The chemical problem at this site was to cover exposed nonpolar strands while accommodating the charged side chains around them. The target, a (2Fe-2S) ferredoxin domain-containing protein from Bdellovibrionales, presented isoleucine, leucine and valine amid lysines, an arginine and aspartates. All structures and binding outcomes described here came from computation, and none was measured.

Target sequence: MKKEENPWSKGIVLVCTKCHKSISSKSLHEEGNAGENLKTFLKKSFKESGDLSKIRIVTSSCLDVCIDELQALSYASVDGKTETFTVHPEADREELMQMLRQKIKG

Starting 64-residue minibinder: GPEEEEELQDARRFRRDFKRFVKEMRKNVGKKPKKRREMRKVIDAGMREYEELRAKFPGLLPPQ

A model of the two together, with the target as the first chain:
């Protein structure tokens, strides 16, 4: 019997690409969509630590959370629970990574 | 090139893994309308991601 790992065994992160419209360009250092850039950062970080089997990062067009100057994300766990939160898409990357790493500890 | 081939293989893994993830999530989400709407957003986001990958590799990835 061969045991198959459950892909994304902890969860999936949805990064809103619409929040970029509400974020002033002067608060951003990277060109392009802030949500797409954040997805790229998170995916690269989890790939480097070998965690893409536990968690995957995708973009989403709407999370129904719009707060000026902030980037919305949702974390949906495999157990069916969801959590939505907002961060600055560049300044809060390390804090966000620490929080997500705690969610996928197992 | 080698980078494009790695990305294509990742897209194939994404398709397979997303199907399995949704199946597990559906087992656990229950029947509460708010929770099912949240699940729908996850499904829509993953389907959108795969369609973007299909657009990058025309003819090389099957439909969802």
């Amino acid at each position: 019997m061969k045991k198959e790992e459950n892909p994304w065994s902890k969860g999936i992160v949805l990064v809103c690409t619409k929040c970029h419209k509400s974020i002033s360009s002067k608060s951003l250092h990277e060109e392009g969509n802030a949500g797409e850039n954040l997805k790229t950062f998170l995916k690269k970080s989890f790939k480097e630590s070998g965690d893409l089997s536990k968690i995957r990062i995708v973009t989403s067009s709407c999370l129904d959370v719009c707060i000026d100057e902030l980037q919305a994300l949702s974390y949906a766990s495999v157990d069916g629970k969801t959590e939505t939160f907002t961060v600055h898409p560049e300044a809060d990357r390390e804090e966000l990574m620490q929080m997500l790493r705690q969610k996928i500890k197992g | 090139g080698p980078e494009e081939e790695e990305e294509l293989q990742d897209a194939r893994r994404f398709r397979r893994d997303f199907k399995r993830f949704v199946k597990e999530m559906r087992k656990n989400v229950g029947k509460k309308p708010k929770k099912r709407r949240e699940m729908r957003k996850v499904i829509d986001a993953g389907m959108r991601e795969y369609e973007e990958l299909r657009a990058k590799f025309p003819g090389l990835l099957p439909p969802q």

The binder began with two helices against the target. On the first, Glu6 and Asp10 formed salt bridges, while Phe14 and Phe21 lay across the strands. On the second, Val42 and Ala45 covered the target's Leu14, with Lys41 and Glu49 adding charge pairs. Each variant was built from, and compared with, the current lead, initially this design.

Changing lysine 27 to arginine left the score essentially level. Neither side chain at this first-helix position held a steady target contact, and the charge was conserved. The starting design remained the lead.

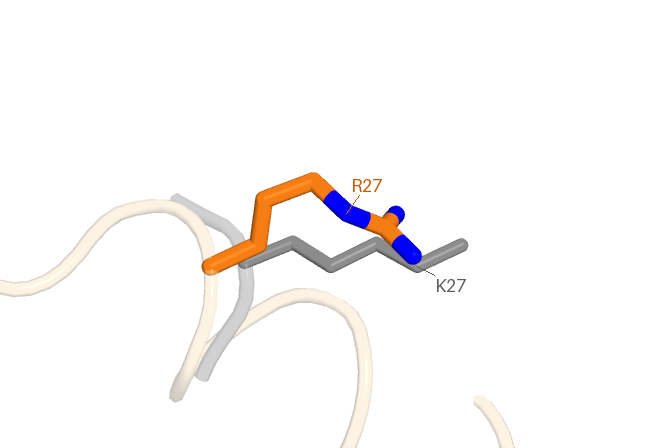
Lysine 27 to arginine, with no target residue near enough to draw; close-ups show old side chains in gray, new ones in orange and target residues in blue. Each close-up shows one of several predicted models, with close polar atoms joined by dashes; some don't hold up in repeat predictions, and the text doesn't count them.

A variant combining arginine 20 to methionine, alanine 45 to leucine and glutamate 49 to serine was inferior by the score and was dropped. Its placement on the target was uncertain, leaving only the old contacts to interpret. Arg20 had no steady partner, but Ala45 had rested on the target's Leu14, where leucine might have been too bulky. Serine could not reproduce Glu49's salt bridge to the target's Lys39.

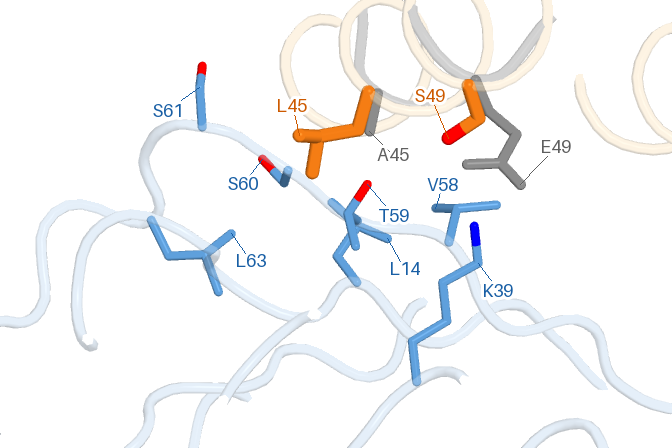
Alanine 45 to leucine and glutamate 49 to serine, overlaid on the lead's pose near target Leu14, Lys39 and Val58.

Together, phenylalanine 18 to methionine, lysine 23 to arginine and arginine 48 to glutamate proved superior by the score, and all three were carried forward. Phe18 had lacked a steady contact, whereas Met18 packed against the target's Ile12, perhaps because a flexible chain could settle against that branched residue. The binder's Met25 also reached target Gly80. Position 23 stayed clear of the target, and position 48 gave up a glancing contact with its Ser61. The added packing was a plausible cause, though no substitution was tested alone.

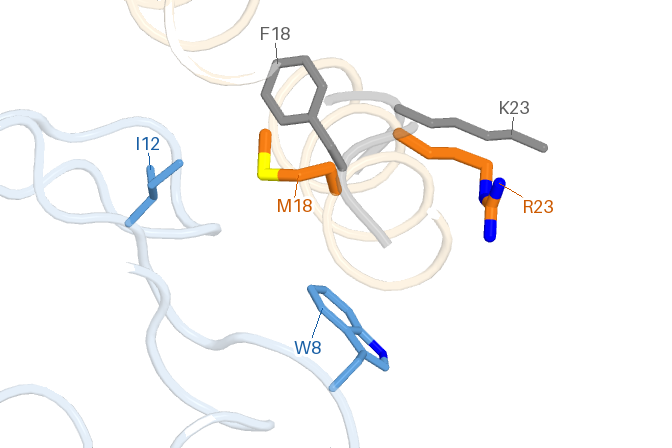
Phenylalanine 18 to methionine and lysine 23 to arginine, with target Trp8 and Ile12.

Aspartate 17 to glutamine, in the first helix, was superior by the score and gave the new lead. Asp17 had by then formed a salt bridge with the target's Arg56. Gln17 hydrogen-bonded to that arginine and also to the backbone of target loop residues Leu52 and Ser53. Glutamine is one carbon longer and can both donate and accept hydrogen bonds, which probably suited this loop better than a short acid.

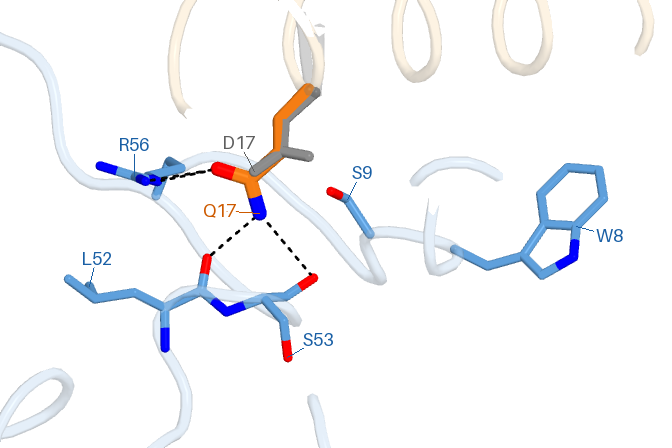
Aspartate 17 to glutamine, with target Trp8, Ser9, Leu52, Ser53 and Arg56.

Substituting glutamate 24 to arginine, lysine 35 to arginine and lysine 41 to arginine made a variant far inferior by the score. It had no reliable pose and was set aside. In the current lead, Glu24 packed against the target's Val78, while Lys35 only grazed its Gly80, and Lys41 its Leu14 and Cys62. The charge reversal at 24 was the most drastic change, but this result could not separate the three.

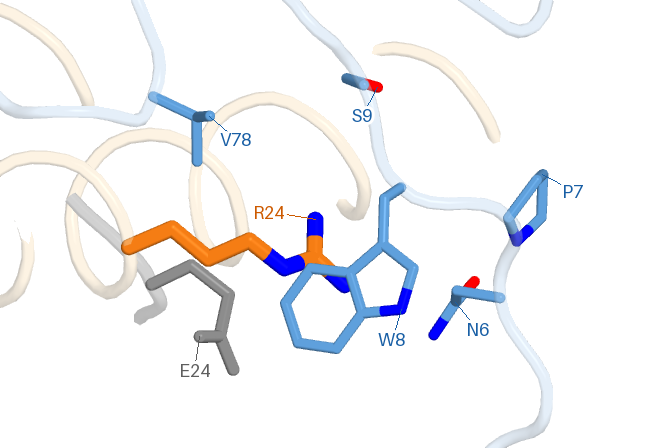
Glutamate 24 to arginine, overlaid on the lead's pose beside target Trp8 and Val78.

With arginine 20 to valine, the score was about unchanged, and the lead stood. Arg20 had packed on the target's Glu5 and hydrogen-bonded to the backbone of its Asn6. Valine made no steady contact, and the binder's Glu38 also lost its packing on target Thr82. Those contacts apparently contributed little in this design.

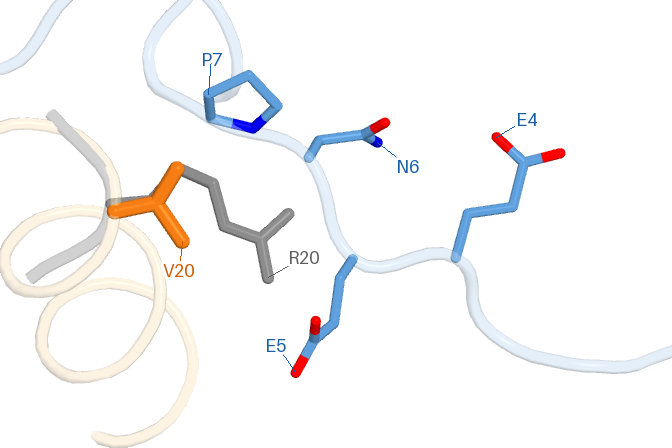
Arginine 20 to valine, beside target Glu4, Glu5, Asn6 and Pro7.

Phenylalanine 21 to lysine, alanine 45 to valine and glutamate 49 to tryptophan were jointly far inferior by the score, and were rejected. No dependable pose emerged. Phe21 had covered the target's Gly11, Ile12, Ser77 and Val78, so lysine would have put a charge on a largely nonpolar patch. The other two substitutions added bulk by the target's Leu14 and removed the acid facing its Lys39.

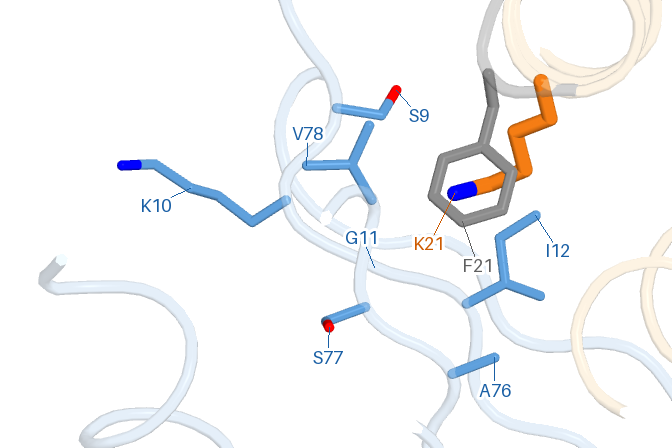
Phenylalanine 21 to lysine, overlaid on the lead's pose among target Gly11, Ile12, Ser77 and Val78.

Arginine 20 to phenylalanine came with lysine 41 to glutamate and alanine 45 to glycine, a combination far inferior by the score. It could not be placed with confidence and went no further. Glu41 would have brought an acid near the target's Asp64, while glycine removed the methyl group touching its Leu14 and may have loosened the second helix. Arg20's contacts had seemed dispensable, although an aromatic ring there could have caused its own trouble.

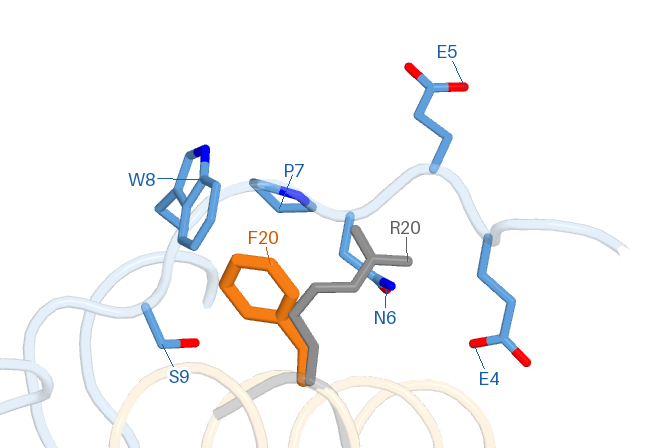
Arginine 20 to phenylalanine, overlaid on the lead's pose near target Glu5, Asn6 and Trp8.

Three second-helix substitutions, lysine 35 to arginine, arginine 40 to glutamine and lysine 41 to arginine, were superior by the score and entered the lead. Where the lysines had made only faint contact, Arg35 packed on the target's Lys81 and Arg41 formed a salt bridge with its Asp64, plausibly through arginine's longer reach. Position 40 had no steady contact either way. Elsewhere, the binder's Gln17 gained a hydrogen bond to target Ser9 and Arg20 settled on target Trp8, while Glu38 lost a hydrogen bond to target Thr82. Both new arginines had appeared in the rejected variant carrying Arg24, which cast suspicion on that residue, though Gln40 also distinguished the two variants.

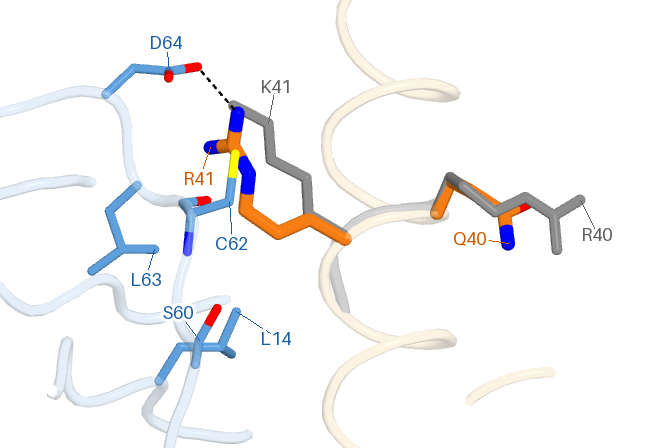
Lysine 41 to arginine and arginine 40 to glutamine, with target Leu14, Cys62 and Asp64.

A variant with aspartate 10 to glutamate, arginine 41 to glutamate and valine 42 to isoleucine ranked far inferior by the score and was discarded. Its pose was unresolved. Glu41 replaced the salt bridge to the target's Asp64 with likely repulsion. The other substitutions each added one carbon, which might have disturbed Asp10's pairing with target Lys43 and Arg56, or Val42's fit against target Ile12 and Leu14.

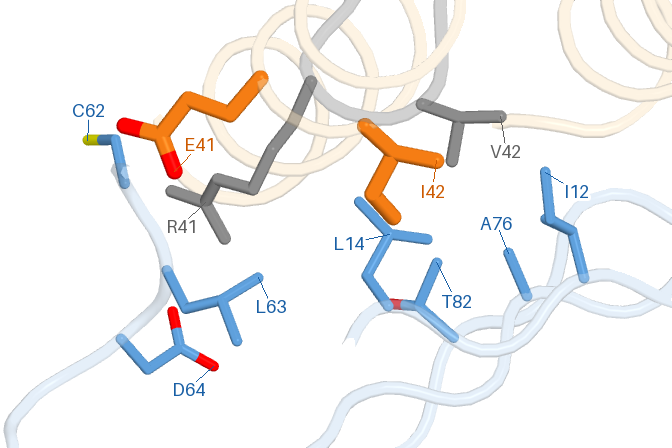
Valine 42 to isoleucine and arginine 41 to glutamate, with target Ile12, Leu14 and Asp64.

Phenylalanine 14 to glutamine, arginine 20 to methionine and glutamate 38 to histidine gave a result far inferior by the score, so the lead was kept. No trustworthy pose was found. Phe14 had lain against the target's Arg56 and Val58, and glutamine offered no comparable flat, nonpolar face. Packing by Arg20 on target Trp8 and by Glu38 on target Thr82 was also at stake.

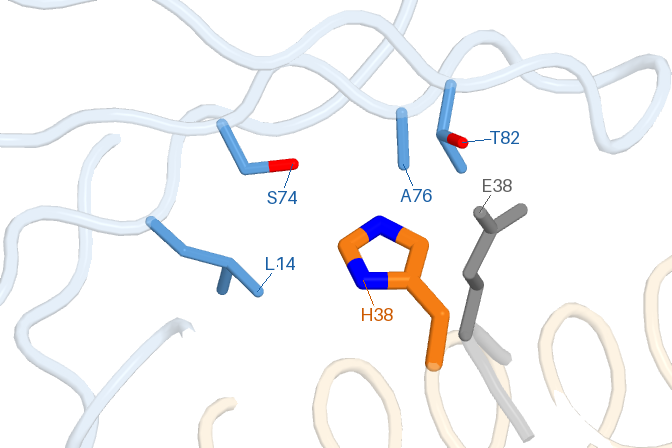
Glutamate 38 to histidine, with target Leu14, Ser74, Ala76 and Thr82.

The set of glutamate 24 to tyrosine, arginine 35 to glutamine and glutamate 38 to alanine was far inferior by the score and was not retained. It lacked a convincing pose. Tyrosine may have crowded the place where Glu24 met the target's Trp8 and Val78, while the shorter residues at 35 and 38 may have fallen short of its Lys81 and Thr82.

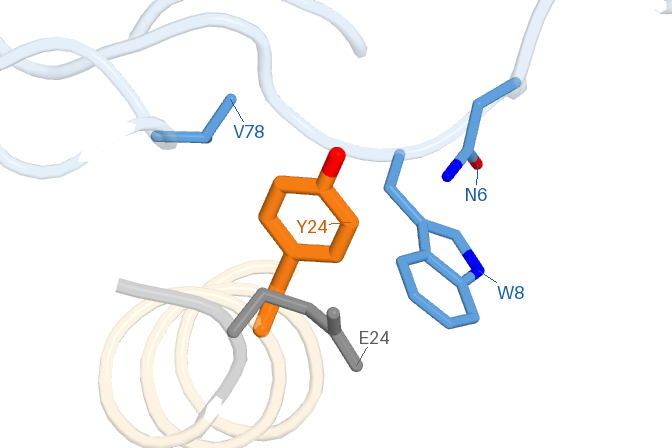
Glutamate 24 to tyrosine, with target Asn6, Trp8 and Val78.

On its own, glutamine 17 to aspartate was inferior by the score, and glutamine stayed. Asp17 packed on the target's Pro7 and Trp8, abandoning the hydrogen bonds to its Ser9, Arg56 and the Leu52 and Ser53 backbone. The binder's Phe21 shifted from target Ser9 to Trp8, and Arg41 lost its salt bridge to target Asp64. Glutamine had thus outscored aspartate in two backgrounds, supporting the importance of its hydrogen bonds.

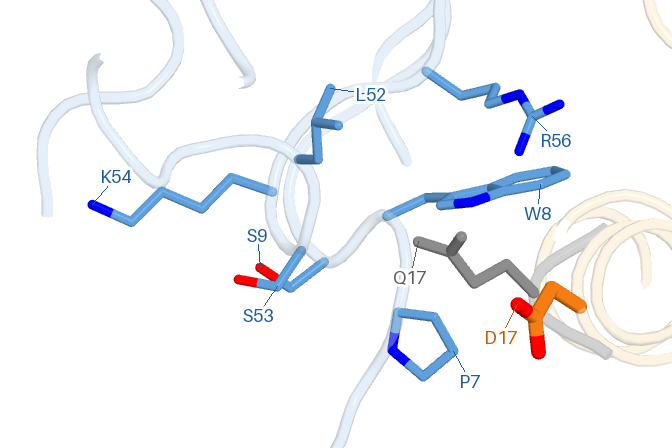
Glutamine 17 to aspartate, with target Pro7, Trp8, Ser9, Leu52, Ser53 and Arg56.

When glutamine 17 to leucine joined arginine 35 to glutamine and glutamate 38 to arginine, the variant was far inferior by the score and was dropped. Its position on the target was indeterminate. Leucine's side chain could make none of Gln17's hydrogen bonds. The other substitutions altered the residues packed on the target's Lys81 and Thr82, so the loss could not be assigned to leucine alone.

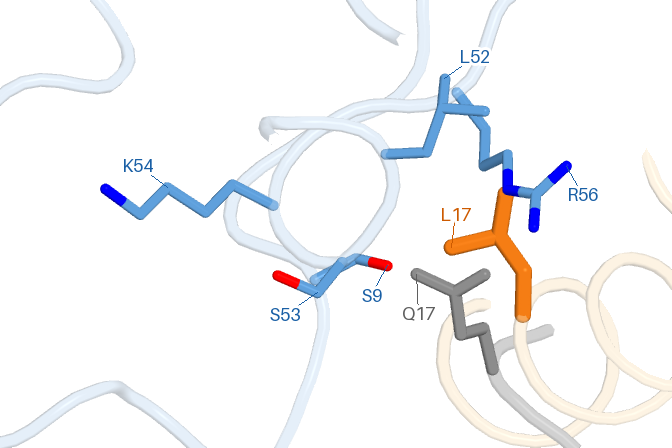
Glutamine 17 to leucine, overlaid on the lead's pose beside target Ser9, Leu52, Ser53 and Arg56.

Phenylalanine 14 to leucine, asparagine 28 to tyrosine and glutamate 38 to glutamine came out far inferior by the score, leaving the lead in place. There was no firm pose to inspect. Asn28 had hydrogen-bonded to the backbone of the target's Val78 and packed on its Asp79, a geometry tyrosine was unlikely to match. Leucine removed the ring from target Arg56 and Val58, and glutamine removed the charge beside target Thr82.

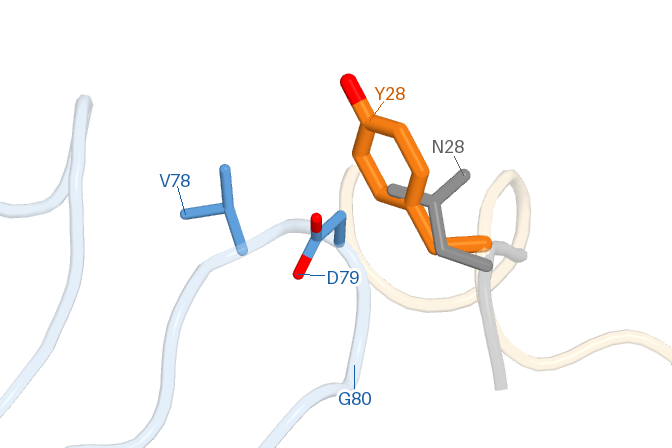
Asparagine 28 to tyrosine, with target Val78, Asp79 and Gly80.

Combining phenylalanine 21 to tyrosine, glutamate 24 to arginine and glutamate 49 to arginine produced a variant far inferior by the score, which was rejected. Its docking was uncertain. Tyrosine may have buried a hydroxyl in the patch around the target's Ile12, and Arg49 would have faced the like charge of its Lys39. Arg24, replacing the glutamate by target Trp8 and Val78, was again a suspect.

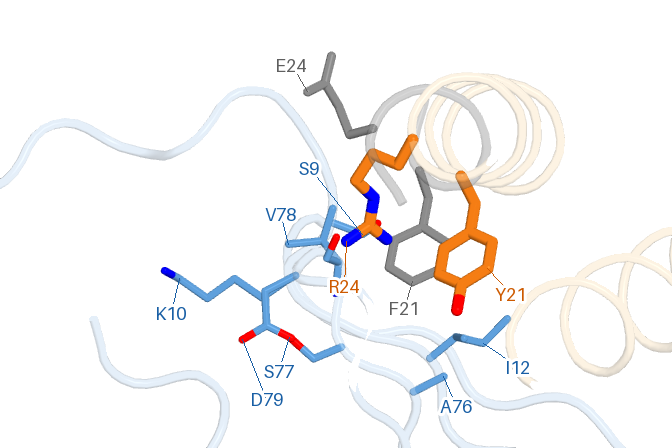
Phenylalanine 21 to tyrosine and glutamate 24 to arginine, overlaid on the lead's pose near target Ile12, Ser77 and Val78.

Glutamate 6 to asparagine, arginine 35 to methionine and arginine 41 to lysine were together far inferior by the score and were not adopted. No secure pose resulted. Asparagine could not keep Glu6's salt bridge to the target's Lys47, and the arginines contacting its Lys81 and Asp64 were both replaced. Earlier leads had tolerated Lys41, so that substitution alone seemed an unlikely explanation.

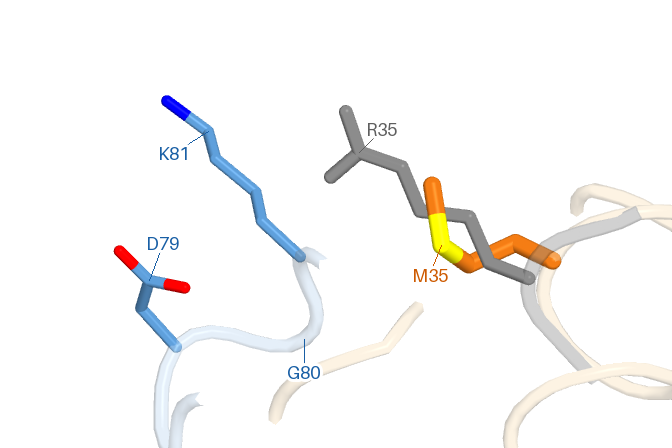
Arginine 35 to methionine, overlaid on the lead's pose near target Asp79, Gly80 and Lys81.

The best design overall carried Gln17, Met18, Arg23, Arg35, Gln40, Arg41 and Glu48. It was far superior by the score to the start, with a confidently predicted interface, although its Arg13 sat near the like charge of the target's Arg56.

Final sequence: GPEEEEELQDARRFRRQMKRFVREMRKNVGKKPKRRREMQRVIDAGMEEYEELRAKFPGLLPPQ

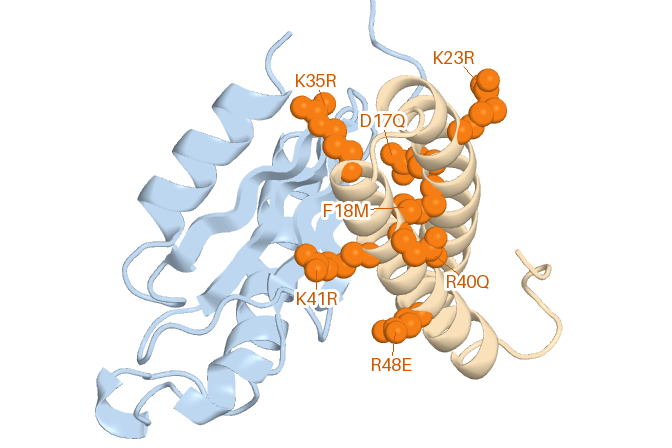
The final complex, with the target pale blue, the binder pale orange and side chains differing from the start as orange spheres.

The predictions favored a nonpolar center with well-matched polar residues around it. In the center, the binder's Phe14 covered target Arg56 and Val58, Met18 and Phe21 met target Ile12, and compact Val42 and Ala45 fitted target Leu14. Around it, binder acids at 6, 10 and 49 paired with the target's Lys47, Lys43, Arg56 and Lys39, and Arg41 paired with its Asp64. Binder amides at 17 and 28 bonded to target loop backbone, while Glu24, Arg35 and Glu38 packed along the edge. The firmest preference was glutamine over aspartate at 17, and single substitutions at 20 and 27 made little difference. The other lessons rested on grouped substitutions, but the predictions favored avoiding an acid at 41, loss of the acids at 6, 24, 38 or 49, replacement of either central phenylalanine, and size changes at 42 or 45.